# Fitting a minibinder to a Cro/Cl family regulator

One aspartate stands out on the target, a Cro/Cl family transcriptional regulator from an Actinomycetota bacterium: it meets both an arginine and a histidine of the starting 63-residue minibinder. All structures and binding effects here are model predictions, and experiments might disagree.

Target sequence, possibly a single domain: MNLAACVNGARRDESVARLRRALAIRAMAANGMSQQAIARELGVSQPAVSQALAASARVSGLDLELVLEAVSPVLKVVAEQRGFSDLAVFGSVARGEAGPESDVDLIVRPPSDAQIADMVSLAQIFSEIVGRHVDVISYGALKEGVDDDIRSEMVRL

Starting binder: MSKKERRKLQHKLNFLKLVFERDVAEAGEPSGATAAALRAFLASADFELDPEDEAFLRERGII

Computed backbone of the complex, before any changes:
């Protein structure tokens, strides 16, 4: 590690933090909050909220690893608020093989009373927040011997 | 259909089967919503059932 690498690392951290703020605001909107309500809750102006949402619209053109680093804590909060736990990524993202058009594959532990509609709703809100297609499966849907690859490659968020 | 798409559909079916069995274990019968969701999945998803899944569904009156 040299000093230039430290500067570049700090620049990357700043980018992640800005993106996370924008994606967290996008999550609040995806949960049904008006921009006015978001502004009141955060103690900021409504134009600041609008600017953050406009900035988050460019997420589909960003490096997916950067997006996922920024959004992971946001997705965990959204999942937890809906009773889901143990959120992890698998598939091409987890293997470091994701391309520009790759889906994001997530696995989650649903609450004991979950229905298929709850899984569909979670995948939908995640897709809105991330800005690309997100698939969500349950740990309970995995079959030993068939899905061992998923268990071995998944990365907890 | 691709192998990846088939696998995703298989995971969805696995989850629906678990919910079906959970409802039976807890209430003594499946919920109407769970049975309807399972039938809707089968009507919309054009993928081949393996023999184990077909047997499961036939034994429970879904197909």

That aspartate is Asp147. Residues numbered up to 63 belong to the binder, and higher numbers to the target. Each candidate is made from and compared with the template, the best design so far.

## p.Arg7Lys/p.Asn14Tyr/p.Arg22Gln

What comes of changing the first helix's contacts at Arg7 (salt bridges to Asp147 and Asp149), Asn14 (Ala141 backbone) and Arg22 (Ser112 and Ala114 backbone)? The candidate greatly underperforms in silico. No reliable pose emerges, possibly because the replacements cannot reproduce those polar bonds.

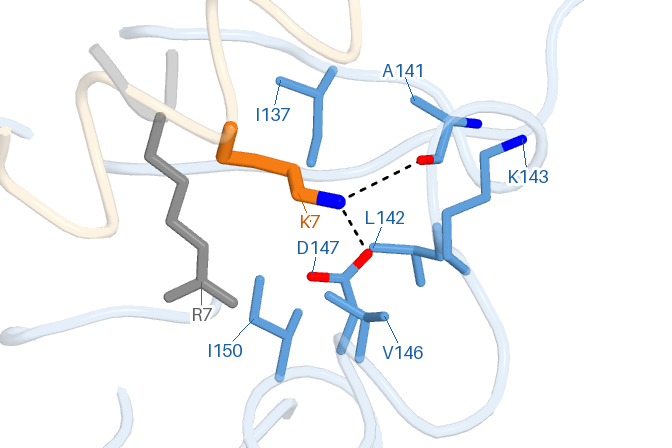
Position 7 with p.Arg7Lys near Val146, Asp147 and Ile150, with the old side chain gray, the new orange and target residues blue. The close-ups each come from a single predicted structure, whose polar contacts are dashed; only those that persist from model to model count as bonds in the text.

## p.His11Leu/p.Leu38Val

His11 packs against Ile137 and Ala141 and hydrogen-bonds to Asp147, while Leu38 has no lasting target contact; how do leucine and valine compare? The modelled interface holds roughly level, and the template stays. Leu11 trades Asp147 for Leu142 and Lys12 gains a salt bridge to Asp135, perhaps offsetting the lost polar contacts.

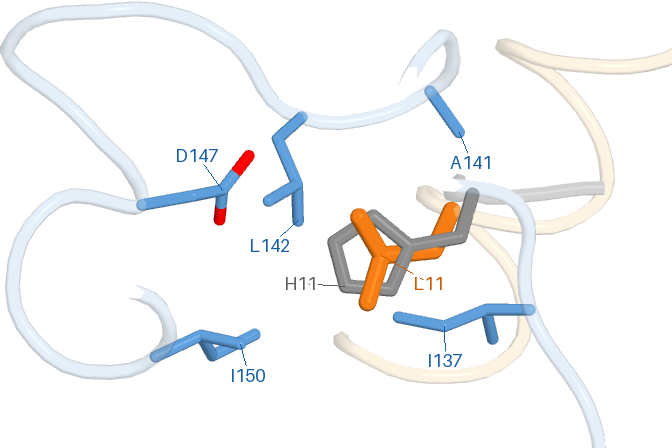
The p.His11Leu substitution among Ile137, Ala141, Leu142 and Asp147.

## p.Thr34Glu/p.Asp53Glu

How does glutamate fare in place of Thr34, which hydrogen-bonds to Gln115, and Asp53, which has no steady partner? The modelled interface deteriorates. Glu34 only grazes Gln115, Phe15 loses that residue, and Lys4 loses its salt bridge to Asp105. A longer, charged side chain may fit poorly at 34.

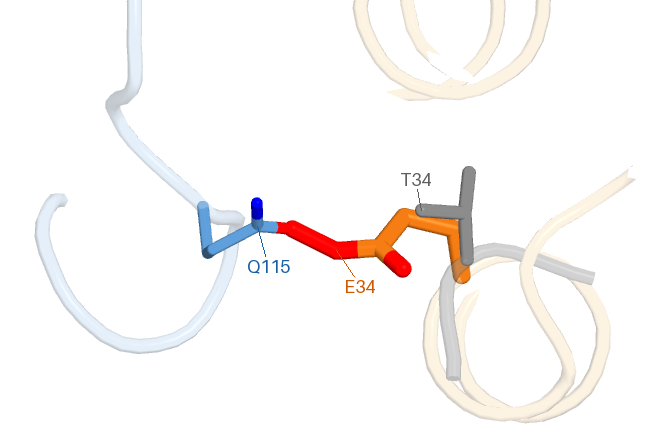
The p.Thr34Glu substitution beside Gln115.

## p.Asp23Ala/p.Thr34Ile

Asp23 brushes Gln115 and Thr34 bonds to it, so what happens when both become nonpolar? The modelled interface deteriorates sharply. The binder cannot be placed with confidence; stripping polar partners from around Gln115 is one possible cause.

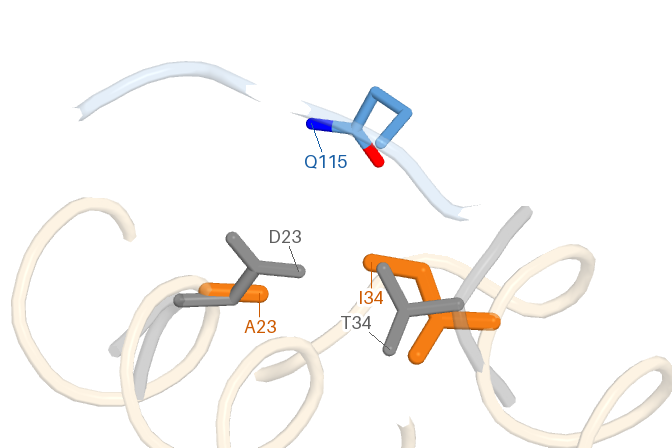
Gln115 with p.Thr34Ile and p.Asp23Ala.

## p.Arg7Pro/p.Asn14Gln/p.Glu52Arg

What follows from replacing Arg7, which pairs with Asp147 and Asp149, Asn14, bonded to Ala141, and Glu52, barely touching Lys143? This candidate underperforms badly in silico. Its placement is uncertain. Proline removes a positive charge and tends to disrupt helices, making it a plausible but unproven culprit.

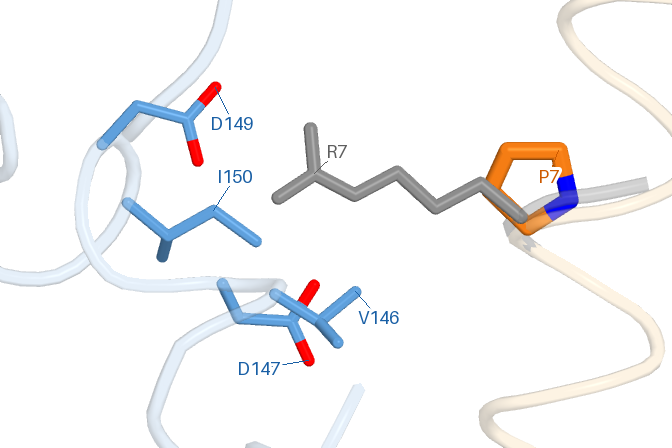
The p.Arg7Pro substitution near Asp147, Asp149 and Ile150.

## p.Lys4Glu/p.Lys8Arg/p.His11Phe

Lys4 pairs with Asp105, Lys8 with Asp103 and Asp135, and His11 bonds to Asp147; what does changing them together do? The modelled interface deteriorates severely, leaving no trustworthy pose. Glu4 may be repelled by the aspartates, or the larger residues at 8 and 11 may crowd the site.

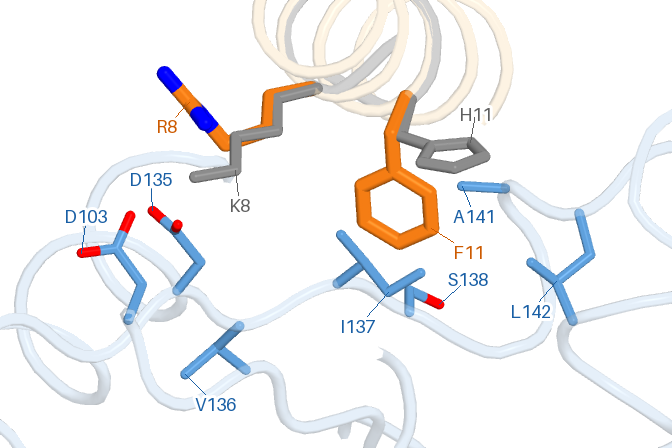
Overlaid on the template's pose, p.His11Phe and p.Lys8Arg near Asp103, Asp135 and Ile137.

## p.Leu16Val/p.Val19Tyr/p.Thr34His

How does the site respond to replacing Leu16 on Ile116, Val19 at the fringe of Ala114 and Gln115, and Thr34, bonded to Gln115? The candidate underperforms in silico by a wide margin. No dependable arrangement is found; two new rings might overcrowd this loop.

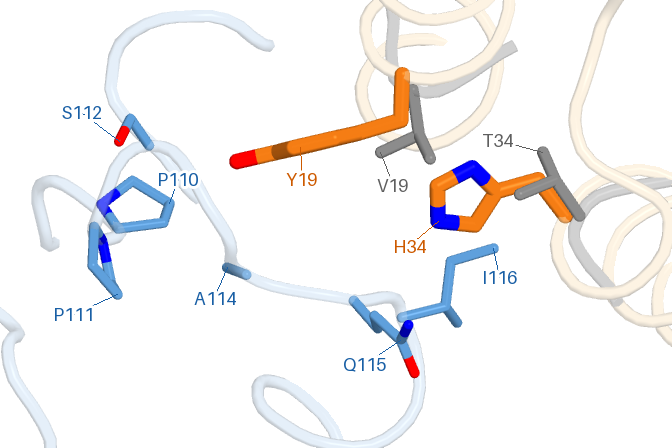
The p.Val19Tyr and p.Thr34His substitutions beside Ala114, Gln115 and Ile116.

## p.Arg7Lys/p.Val19Glu/p.Arg22Ser

What if Arg7, paired with Asp147 and Asp149, changes alongside Val19, which skims the loop around Ala114, and Arg22, which bonds to its backbone? The modelled interface deteriorates greatly, and the pose is unresolved. Serine probably cannot reach that backbone, while Glu19 brings negative charge near Asp113.

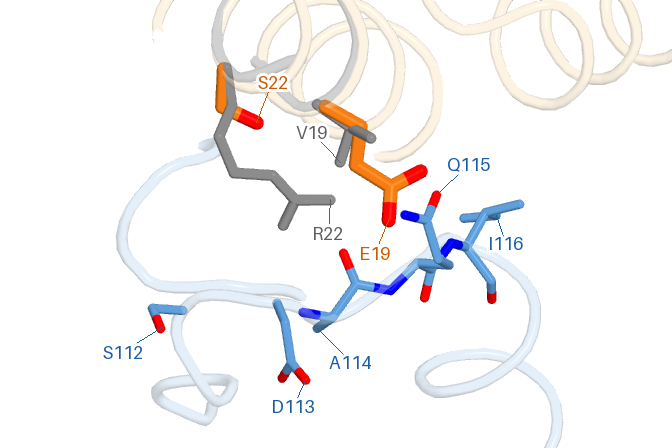
The p.Arg22Ser and p.Val19Glu substitutions near Ser112, Asp113 and Ala114, superimposed on the template's pose.

## p.Leu16Met/p.Gly32Pro/p.Ala37Glu

Leu16 rests on Ile116, Ala37 barely reaches it, and Gly32 has no steady contact; what do their replacements bring? The modelled interface improves, and this becomes the template. Met16, Glu37 and Val19 all pack against Ile116. Fuller cover of that hydrophobic side chain may explain the gain, although Pro32 could also steady the second helix. Thr34's bond to Gln115 disappears, so it seems dispensable.

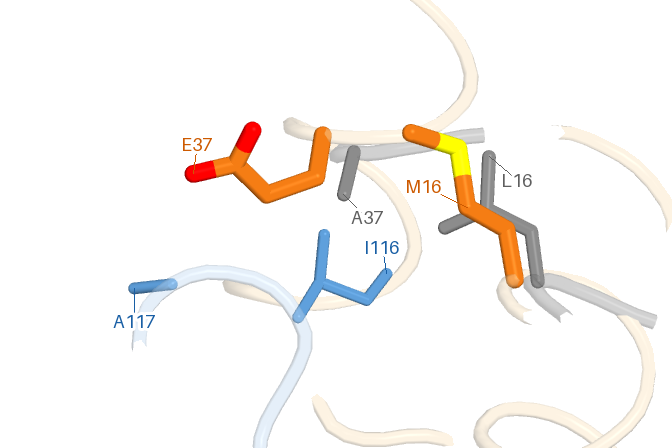
Ile116 and Ala117 with p.Leu16Met and p.Ala37Glu.

## p.His11Leu/p.Leu18Gln

What results from replacing His11, still bonded to Asp147, together with Leu18, which lies against Gly140? The candidate outperforms the template in silico and replaces it. Leu11 packs on Ile137, Ala141 and Leu142, Gln18 hydrogen-bonds to the Gly140 backbone, and Lys12 pairs with Asp135. Each new side chain seems matched to its surroundings, but leucine's earlier neutral showing cautions against crediting it alone.

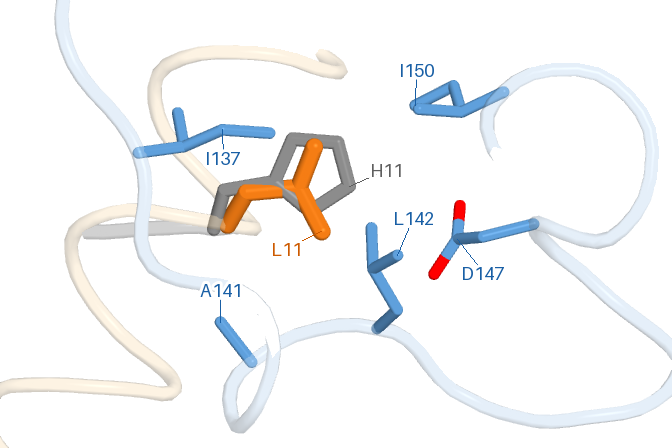
The p.His11Leu substitution near Ile137, Ala141 and Leu142.

## p.Lys12Leu/p.Val19Tyr

With Lys12 paired to Asp135 and Val19 on Ile116, how do leucine and tyrosine fare? The modelled interface deteriorates steeply. Leu12 finds no stable partner. Tyr19 packs along Asp113 to Gln115 and bonds to the backbone there, but Gln18 loses its hydrogen bond and Arg22 its packing on Asp113. The lost salt bridge and disturbed neighbors may outweigh tyrosine's new contacts.

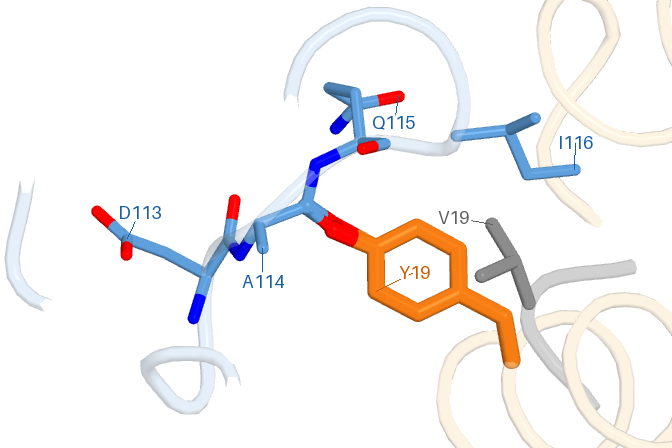
The p.Val19Tyr substitution alongside Asp113, Ala114, Gln115 and Ile116.

## p.Leu11His/p.Gln18His

How does histidine serve in place of both Leu11, on Ile137, Ala141 and Leu142, and Gln18, bonded to Gly140? It underperforms in silico. His11 regains Asp147 but leaves Leu142, His18 makes no persistent contact, and the Lys12 salt bridge vanishes. Bonding to Asp147 apparently does not repay these losses.

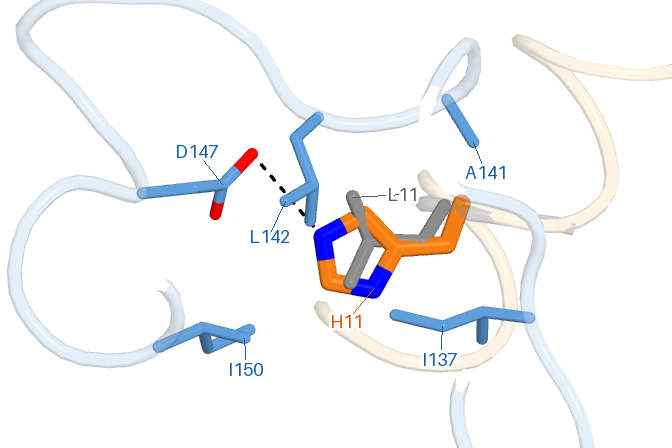
The p.Leu11His substitution near Ile137, Leu142 and Asp147.

## p.Phe20Val/p.Glu29Arg/p.Leu38Val

Phe20 and Glu29 have no steady target contacts, and Leu38 just grazes Ile116; what is the effect of changing them? The modelled interface improves, and all three substitutions enter the template. Contacts are essentially unchanged and do not explain the gain.

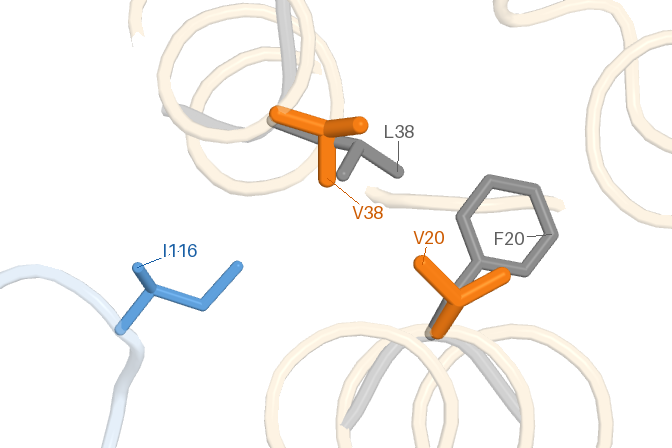
The p.Leu38Val and p.Phe20Val substitutions, shown with Ile116.

## p.Arg7Glu/p.Phe15Leu/p.Arg22Glu

What happens on replacing Arg7 at Asp147 and Asp149, Phe15 against Pro110, Met119 and Ser138, and Arg22 at the Ser112 and Ala114 backbone? The candidate underperforms drastically in silico. No credible pose remains. Both glutamates would face aspartates, making repulsion likely, and leucine offers less packing surface than phenylalanine.

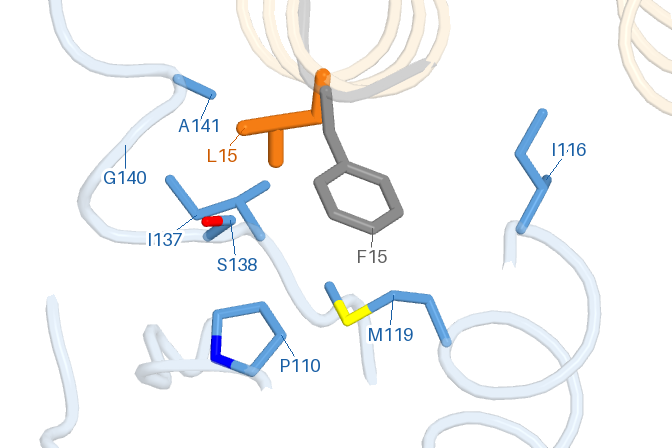
The p.Phe15Leu substitution near Pro110, Met119 and Ser138, placed on the template's pose.

## p.Glu37Ala/p.Phe47Leu/p.Ile62Leu

Glu37 packs on Ile116 and Ala117, whereas Phe47 and Ile62 lack steady partners; how do their replacements compare? The modelled interface is about the same, so the template is kept. Ala37 still reaches Ile116, and Phe15 joins it there, suggesting that glutamate is not essential.

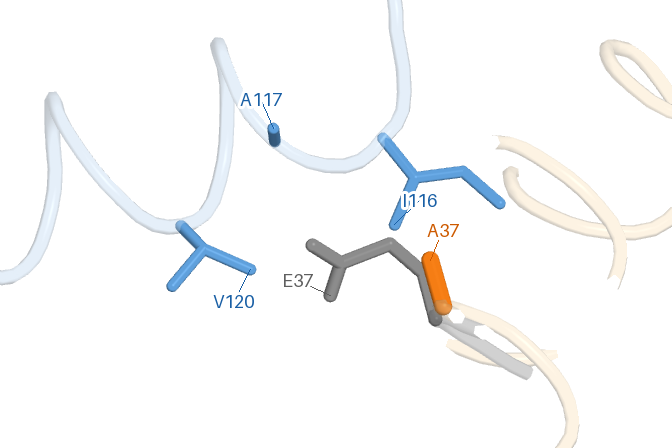
The p.Glu37Ala substitution near Ile116, Ala117 and Val120.

## p.Leu11Phe/p.Phe15Gln/p.Gln18Val

What comes of altering Leu11 on Ile137, Ala141 and Leu142, Phe15 on Pro110, Met119 and Ser138, and Gln18, bonded to Gly140? The modelled interface deteriorates heavily. Phe11 leaves Ala141 and reaches Asp147 and Ile150, Gln15 bonds to Ser138 but abandons Pro110 and Met119, and Val18 merely packs on Gly140. Lys12 also loses Asp135. The missing aromatic packing at 15 is a likely contributor.

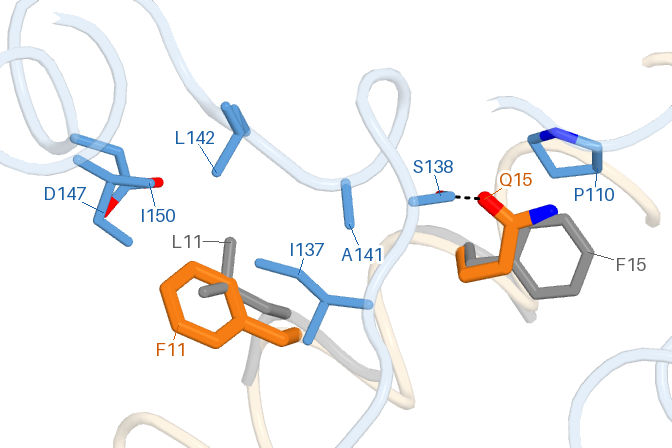
The p.Leu11Phe and p.Phe15Gln substitutions among Pro110, Ile137, Ser138 and Leu142.

## p.Lys4Ile/p.Gln18Asp

Lys4 now lies near the like-charged Arg95, and Gln18 bonds to Gly140; how do isoleucine and aspartate do? The candidate roughly matches the template in silico and is not adopted. Ile4 has no regular contact and Asp18 scarcely meets Gly140. Relieved repulsion might balance the lost hydrogen bond, or neither may matter much.

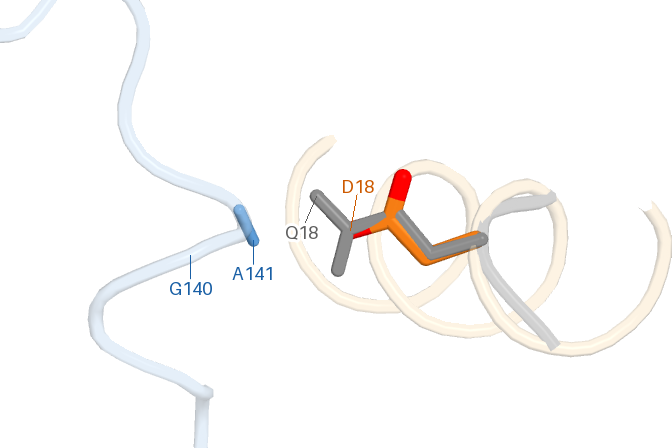
The p.Gln18Asp substitution beside Gly140 and Ala141.

## The resulting design and its target

The best design carries p.His11Leu/p.Leu16Met/p.Leu18Gln/p.Phe20Val/p.Glu29Arg/p.Gly32Pro/p.Ala37Glu/p.Leu38Val. It far outperforms the start in silico, with a confidently predicted interface.

Final binder: MSKKERRKLQLKLNFMKQVVERDVAEAGRPSPATAAEVRAFLASADFELDPEDEAFLRERGII

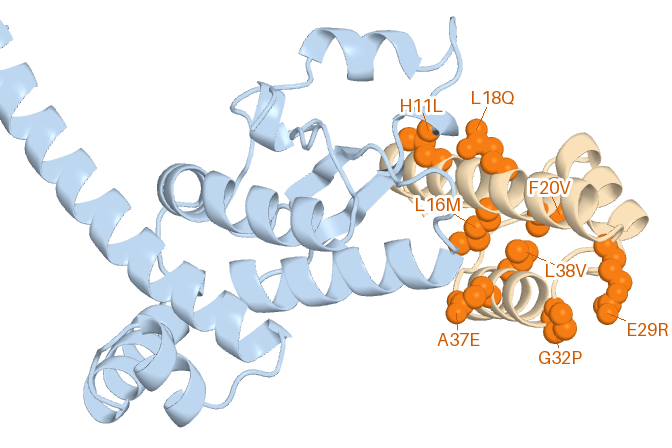
The final complex, with the target pale blue, the binder pale orange and side chains that differ from the start as orange spheres.

Because substitutions came in groups, individual preferences remain inferences. The predictions favor a helix that offers positive charge to the target's aspartates: Arg7 to Asp147 and Asp149, Lys8 to Asp103, Asp105 and Asp135, and Lys12 to Asp135. In the middle, they favor hydrophobic packing, with leucine at 11 against Ile137, Ala141 and Leu142, an aromatic ring at 15 against Pro110 and Met119, and Met16 and Val19 covering Ile116.

Exposed target backbone suits hydrogen-bond donors: Asn14 at Ala141, Arg22 at Ser112 and Ala114, and, less strictly, Gln18 at Gly140. Positions 4 and 37 appear more forgiving. The predictions argue against replacing either anchoring arginine, especially with an acid, against proline at 7, against giving up Phe15, and against bulky rings at 11 or 19.